The binder covers a largely helical surface of a TetR family transcriptional regulator, where aromatic and aliphatic side chains are bordered by charged and polar ones. It is a minibinder of 64 residues in three helices.

Target sequence: MSRETLLADAVEHFARHGIGDASLRSIATAIGTSHRMLIYHFGSRDGLLAEVVRTVEQQQRDLLAQLDAEDLSVEQQAEQFWRRVTEASLVYGPLFFELSAHAMQGLPHTEALKADLITVWLPPLTDLCVKAGVPPDQAPAYARLGLAAARGLLFDLLLTDDRPAVDEASALLNRLFTLPSPS

Starting binder sequence: SFRAFLIKMVFFAASGSSAVREGLKETMQSMLKKFKKKGDKLTPEEKEEAKYLQEVFDILFKND

Predicted structure:
């Protein structure tokens, strides 16, 4: 069985069931291969999990790359993007939050993910807040708040499956970026 | 409004993975291409939207 096929099967399994504390042997059983085959291709549990992190990123990139259609207006393009992001979030969101928790614990398979979770995004989001009219001395806090709110709404949706309530809360997020400038 | 919608789109994309950031970049490039293709047929409102979209794109991706 190819390395690529084993990775795809592992990612699909983890997206449905989580990683947890599953041993390499139990993972092998779950995806229909042997412990020896996983050692051969990945070296260790940590080696497999590091490749899984990379493969999830590639699969999300592939899913989202199918967004452009010539017949769509700019508004329709944005709406299609949101539908595709929502679809990807329902499939990969639980694994994303589990891997985020591993990164909080400093686990080695998430070393590359850690910077991507917060620090890479904060500088451009801060600049965006300034452009939107937030005073420069408050902009880092606004950027952090907006990122936390958007991420928390995804977390809420995954736990509650209450899309109308999450959509209502999401509409309030718009007000964060349309508040009047301080006098 | 278009500005509020765009900023919200950015924050929700930023809450995801790096793959979602790349998807946002490609989507904004496609949106800019559609505005450019329309050219002289853009309404005054669409011209302001295209200008704002370009400015936001530059803030987010100028250093990529």
């Amino acid at each position: 069985m190819s390395r690529e096929t084993l990775l795809a099967d592992a990612v699909e399994h983890f997206a449905r069931h989580g990683i947890g504390d599953a041993s390499l042997r139990s993972i092998a059983t779950a995806i229909g291969t042997s412990h020896r085959m996983l050692i051969y291709h990945f070296g260790s549990r940590d080696g497999l999990l590091a490749e899984v992190v990379r493969t999830v990123e590639q699969q999300q990139r592939d899913l989202l790359a199918q967004l452009d259609a010539e017949d769509l207006s700019v508004e329709q393009q944005a709406e299609q993007f949101w539908r595709r992001v929502t679809e990807a979030s329902l499939v990969y969101g639980p694994l994303f939050f589990e891997l985020s928790a591993h990164a909080m614990q400093g686990l080695p398979h998430t070393e590359a993910l850690k910077a991507d979770l917060i620090t890479v995004w904060l500088p451009p989001l801060t600049d965006l807040c300034v452009k939107a009219g937030v005073p420069p001395d408050q902009a880092p806090a606004y950027a952090r708040l907006g990122l936390a709110a958007a991420r928390g709404l995804l977390f809420d949706l995954l736990l509650t499956d209450d899309r109308p309530a999450v959509d209502e809360a999401s509409a309030l997020l718009n007000r964060l970026f349309t508040l009047p400038s301080p006098s | 409004s278009f500005r509020a919608f765009l900023i919200k789109m950015v924050f929700f994309a930023a809450s995801g993975s790096s793959a979602v950031r790349e998807g946002l970049k490609e989507t904004m490039q496609s949106m800019l291409k559609k505005f450019k293709k329309k050219g002289d047929k853009l309404t005054p409102e669409e011209k302001e939207e295209a200008k704002y979209l370009q400015e936001v794109f530059d803030i987010l991706f100028k250093n990529d």

All structures and effects of sequence changes here come from a model's predictions, not from measurements. Each variant is compared with its parent, the best design up to that point.

## Positions 12, 13 and 27

What does Phe12→Tyr + Ala13→Glu + Thr27→Tyr do to the binder?

It becomes far less likely to bind, by the model, and has no reliable placement on the target. In the parent, Phe12 of helix 1 sits among target Trp82, Ala150, Leu153 and Leu173, while binder Ala13 and Thr27 touch target Phe81. Burying a hydroxyl or a charge in this oily patch is probably costly, though a bulkier residue 27 may also matter.

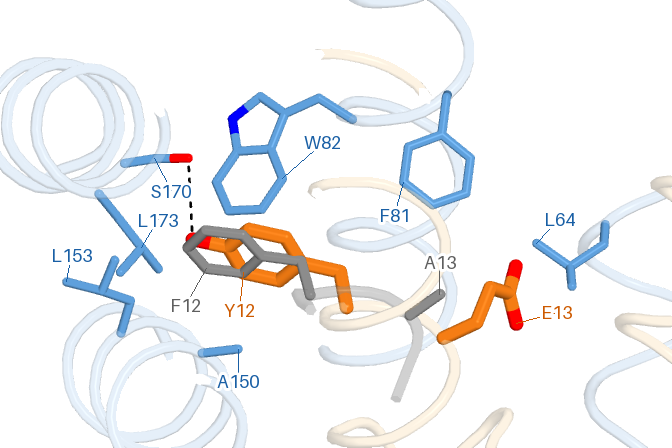
Phe12→Tyr + Ala13→Glu, with old side chains gray, new ones orange, and target residues including Phe81, Trp82 and Leu153 blue. Dashes in these pictures mark polar contacts in a single prediction; the text counts only contacts that most of the models share.

## Aspartates in helix 2

How does Glu22→Asp + Leu24→Asp fare?

Predicted affinity decreases sharply, and the model cannot settle on a bound arrangement. The parent's Glu22 lies against target Arg61, and its Leu24 against target Phe81. Shortening the acid seems the milder change, since aspartate at 24 puts a charge where a hydrophobic side chain meets an aromatic ring.

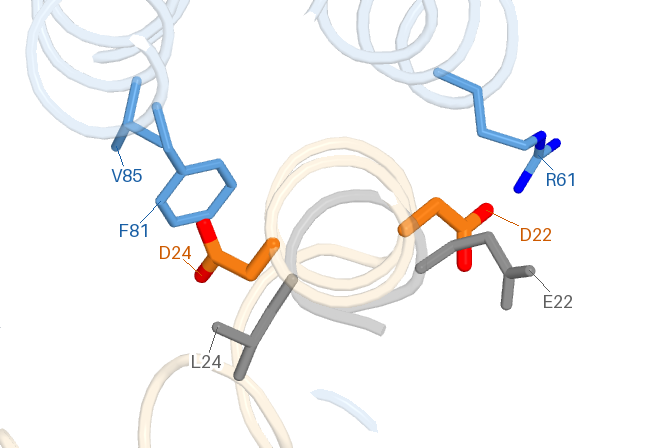
Glu22→Asp + Leu24→Asp laid onto the parent's pose, beside target Arg61, Phe81 and Val85.

## Positions 14 and 30

What follows from Ala14→Leu + Ser30→Asp?

This variant is expected to be a weaker binder. Its Leu14 still touches target Trp121 and Leu125, but lacks alanine's backbone hydrogen bond to that tryptophan. Binder residue 30 only grazes the target before and after, so crowding at 14 is the likelier cause.

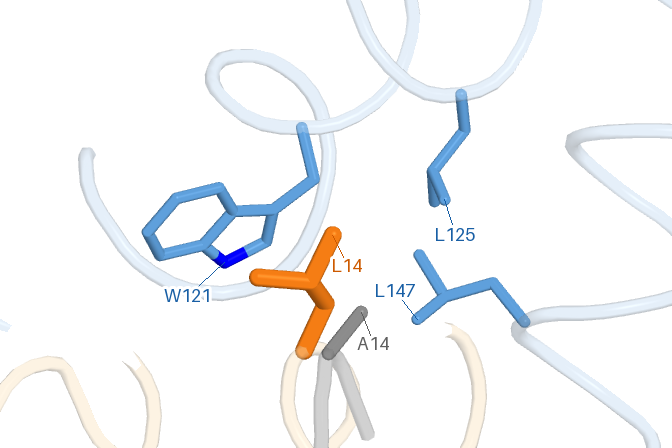
Ala14→Leu with target Trp121, Leu125 and Leu147.

## Along helix 1

What is the effect of Ile7→Ala + Phe12→Met + Ser15→Pro?

Binding becomes much less likely, by the model. Binder Ala7 gives up isoleucine's contacts with target Leu128 and Phe177, and binder Met12 retains only target Trp82 from the phenylalanine's pocket. Proline keeps the contacts of position 15 but tends to strain a helix. Any of these could contribute.

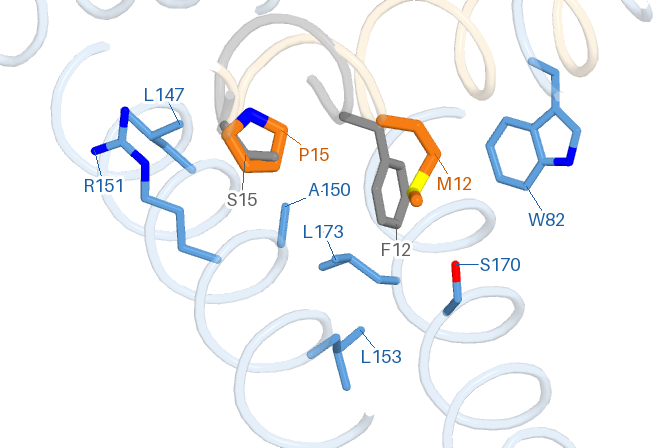
Phe12→Met + Ser15→Pro near target Trp82, Ala150, Arg151 and Leu153.

## Tyrosine and arginines

How does the design respond to Phe11→Tyr + Ala14→Arg + Glu49→Arg?

It is expected to be a far weaker binder, and no trustworthy complex emerges. Arginine at 49 could in principle relieve repulsion from target Glu75. However, binder Phe11 is enclosed by target Leu125, Cys129, Ala143, Gly146 and Phe177, and binder Ala14 fits against target Trp121. A hydroxyl and a long, charged side chain probably suit these nonpolar sites poorly.

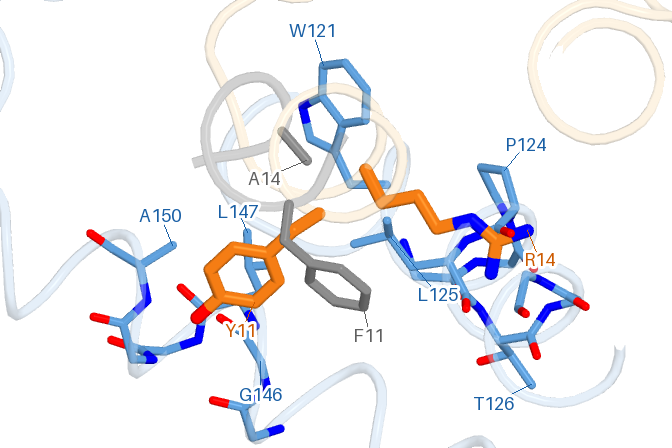
Phe11→Tyr + Ala14→Arg overlaid on the parent's pose, with target Trp121, Leu125, Gly146 and their neighbours.

## A pair of phenylalanines

What happens with Ala14→Phe + Arg21→Phe?

There is a large decrease in predicted affinity. Both new rings touch target Trp121, and binder Phe14 also reaches target Pro124, while its backbone hydrogen bond switches from target Trp121 to Arg151. The contacts do not readily explain so large a loss, though bulk at 14 may shift the helix.

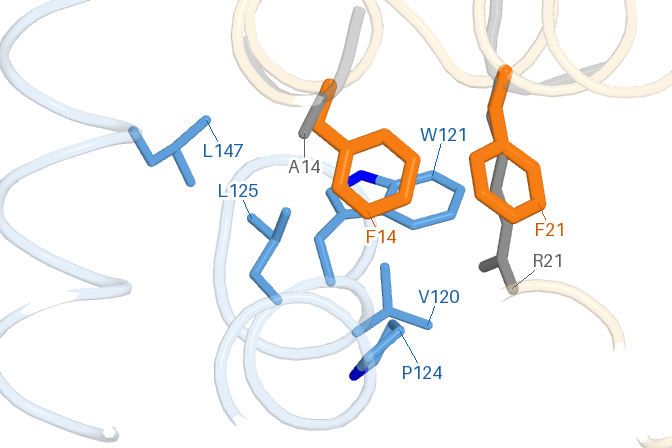
Ala14→Phe + Arg21→Phe around target Trp121, Pro124 and Leu125.

## Positions 10 and 15

What comes of Val10→Ile + Ser15→Ala?

Predicted affinity increases, and this variant becomes the parent. The partners stay the same: binder residue 10 touches target Leu128, and residue 15 rests on target Ala150 and Arg151, with a backbone hydrogen bond to the arginine. Isoleucine may fill its space better, and alanine may avoid burying a hydroxyl, but their effects cannot be separated.

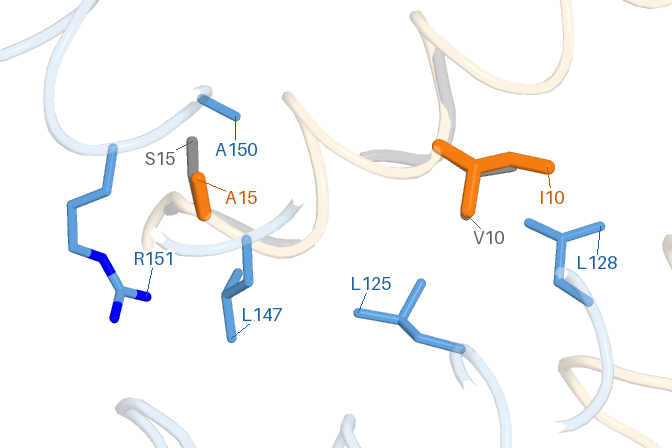
Val10→Ile + Ser15→Ala with target Leu128, Ala150 and Arg151.

## Positions 10, 16 and 30

How does Ile10→Val + Gly16→Met + Ser30→Lys compare with the new parent?

By the model, it is less likely to bind. Binder Met16 reaches target Val85, Ala88, Ser89 and Leu154, whereas glycine makes little contact. Meanwhile, binder residue 30 loses the parent's hydrogen bond to target Gln77, and residue 10 shrinks beside target Leu128. These costs may outweigh whatever methionine adds.

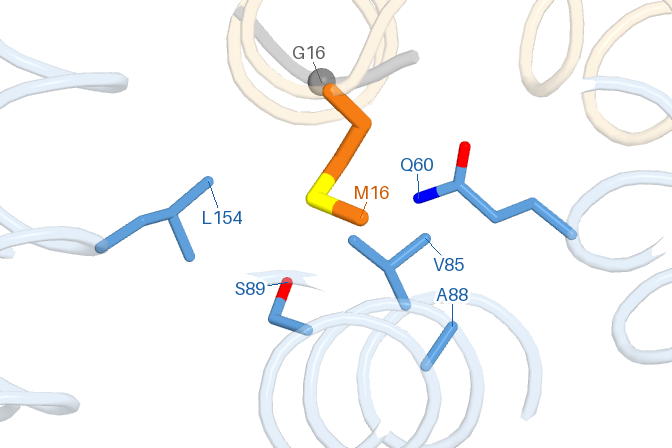
Gly16→Met among target Val85, Ala88, Ser89 and Leu154.

## Positions 11, 21 and 24

Where does Phe11→Asn + Arg21→Val + Leu24→Gln lead?

A much weaker binder is expected, and its position on the target is uncertain. Polar amides replace both the ring that sits between target Leu125 and Phe177 and the leucine on target Phe81. Valine also has less reach than the arginine lying along target Trp121. Lost hydrophobic contact is a plausible explanation.

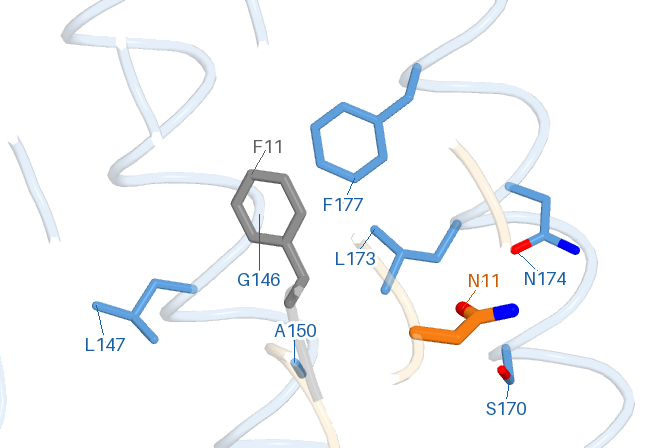
Phe11→Asn placed on the parent's pose, near target Gly146, Leu147 and Phe177.

## Positions 8 and 15

What does Lys8→Gln + Ala15→Ser bring?

Predicted affinity decreases. Binder Gln8 hydrogen bonds to target Asn174 in place of lysine's bond to target Ser170, while binder Ser15 keeps alanine's contacts. The result fits a preference for alanine at 15, but the exchanged hydrogen bond could equally be responsible.

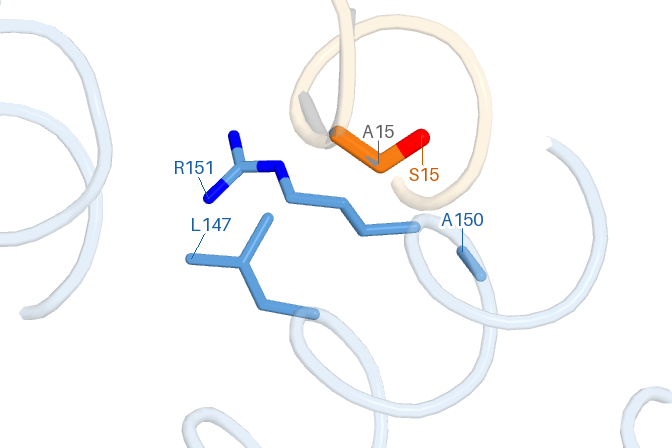
Ala15→Ser beside target Leu147, Ala150 and Arg151.

## Around the first loop

How does Ser17→Gly + Val20→Ala turn out?

The variant is expected to be a stronger binder, and both changes carry forward. Binder residue 17 trades a hydrogen bond to target Gln60 for a backbone bond to target Trp121, and binder Ser18 gains hydrogen bonding to target Asp116. Alanine at 20 largely gives up valine's contact with target Leu64 and Val85. The smaller residues may let the loop settle into a better fit.

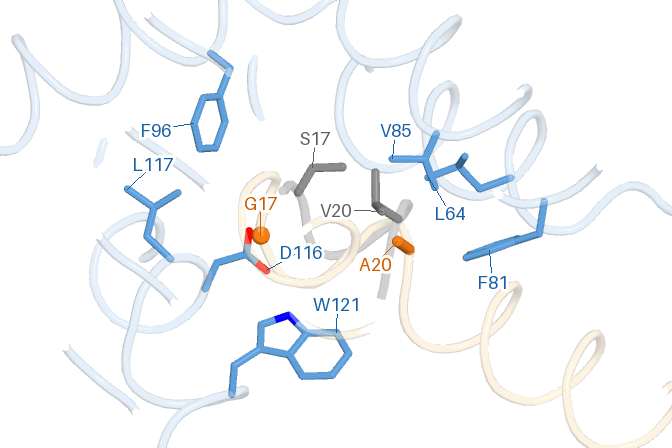
Ser17→Gly + Val20→Ala with target Leu64, Val85, Asp116 and Trp121.

## Methionines and an aspartate

What results from Phe5→Met + Gly16→Met + Glu55→Asp?

This design is more likely to bind, by the model, and takes over as parent. Binder Met16 fills space against target Val85, Ala88 and Ser89. Binder Met5 keeps contact with target Ala78 and adds Glu75, while binder Asp55 preserves the salt bridge to target Lys131. The added contact at 16 may help, but the same change also appears in an earlier, unsuccessful variant, so it cannot take sole credit.

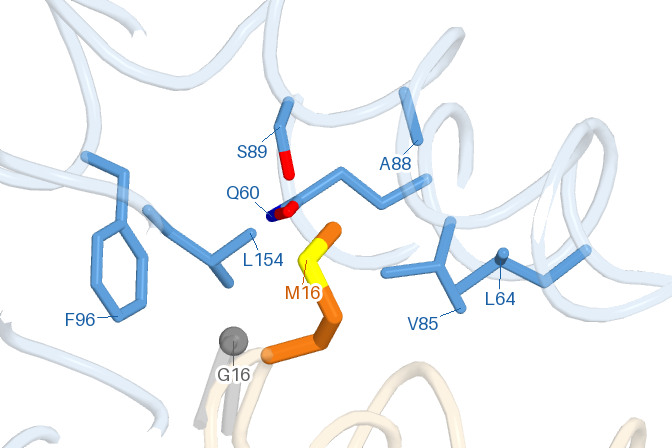
Gly16→Met facing target Val85, Ala88 and Ser89.

## Neighbours in helix 1

What difference does Met9→Gln + Ile10→Leu make?

Predicted affinity decreases steeply. The parent's Met9 lies against target Ala78 and Phe81, whereas polar glutamine hardly meets the surface. Leucine at 10 only brushes target Leu128 despite matching isoleucine in size, so shape may matter as well as hydrophobicity. Binder Lys8 also loses its hydrogen bond to target Ser170.

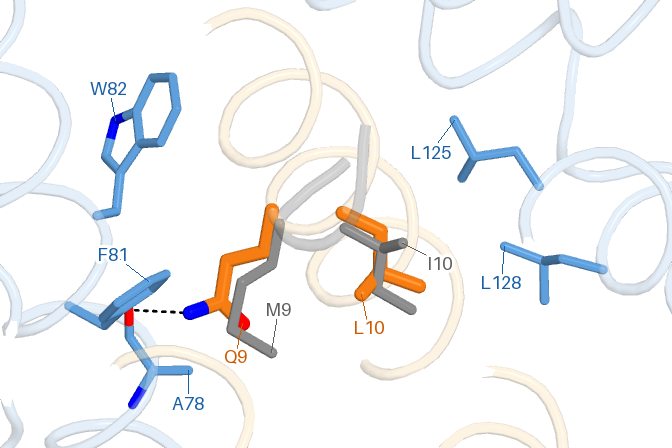
Met9→Gln + Ile10→Leu near target Ala78, Phe81, Trp82 and Leu128.

## Positions 15 and 19

How does the model judge Ala15→Val + Ala19→Glu?

It finds this variant far less likely to bind. Binder Val15 keeps alanine's partners, but its branched side chain may crowd the site, as binder Phe11 and Phe12 lose touch with target Ala143 and Leu154, respectively. Binder Glu19 forms a salt bridge with target Arg61, yet also sits near target Glu57, which probably repels it.

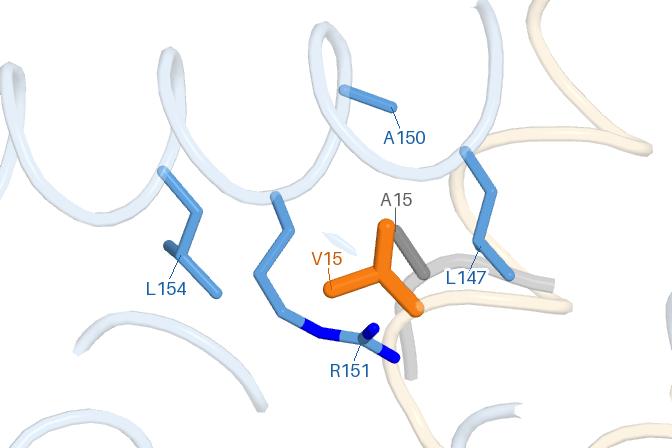
Ala15→Val with target Leu147, Ala150, Arg151 and Leu154.

## Positions 3 and 31

What about Arg3→Lys + Met31→Glu?

The expected result is a much weaker binder. Binder residue 3 has no consistent target contact in either form, which points toward position 31. Glutamate there still touches target Val74 and hydrogen bonds to Gln77, but loses methionine's contact with target Ala78 and brings a charge to a partly nonpolar patch.

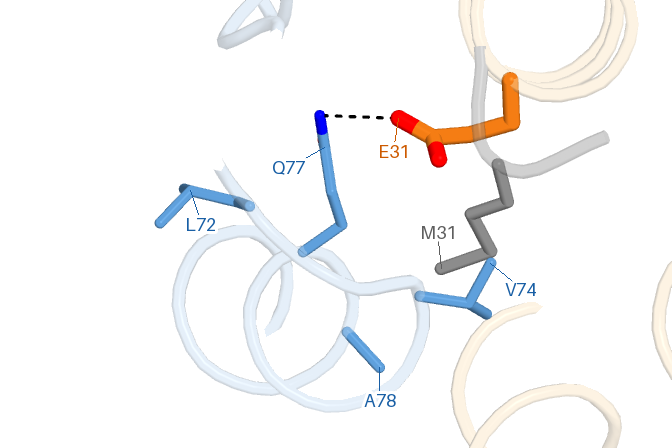
Met31→Glu beside target Leu72, Val74, Gln77 and Ala78.

## The resulting design

The best design overall is the Phe5→Met + Gly16→Met + Glu55→Asp variant, which inherits Val10→Ile + Ser15→Ala and Ser17→Gly + Val20→Ala. Its interface is confidently modelled, and its predicted affinity is far above that of the start.

Final binder sequence: SFRAMLIKMIFFAAAMGSAAREGLKETMQSMLKKFKKKGDKLTPEEKEEAKYLQDVFDILFKND

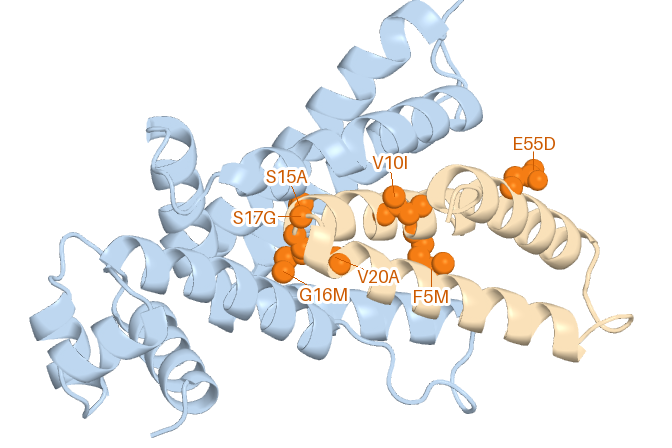
The whole final complex, with the target pale blue, the binder pale orange and side chains that differ from the start as orange spheres.

What does this target want from a binder?

The predictions favor a hydrophobic face on helix 1. Binder Phe11 and Phe12 occupy the pockets around target Leu125 and Trp82, supported by binder Ile7, Met9 and Ile10, with room for methionine at 5 and 16. Helix 2 adds nonpolar Leu24 and Met31 against target Phe81 and Val74. Small residues are favored near the first loop: alanine at 14 and 15, and glycine at 17 together with alanine at 20. Polar links join binder Lys8, Ser18 and Asp55 to target Ser170, Asp116 and Lys131, respectively.

The predictions disfavor bulk at binder positions 14 and 15, polar or charged replacements at 9, 11, 12, 13, 24 and 31, and possibly an acid at 19. Because every variant combines changes, these preferences are firmer as a pattern than at any single position.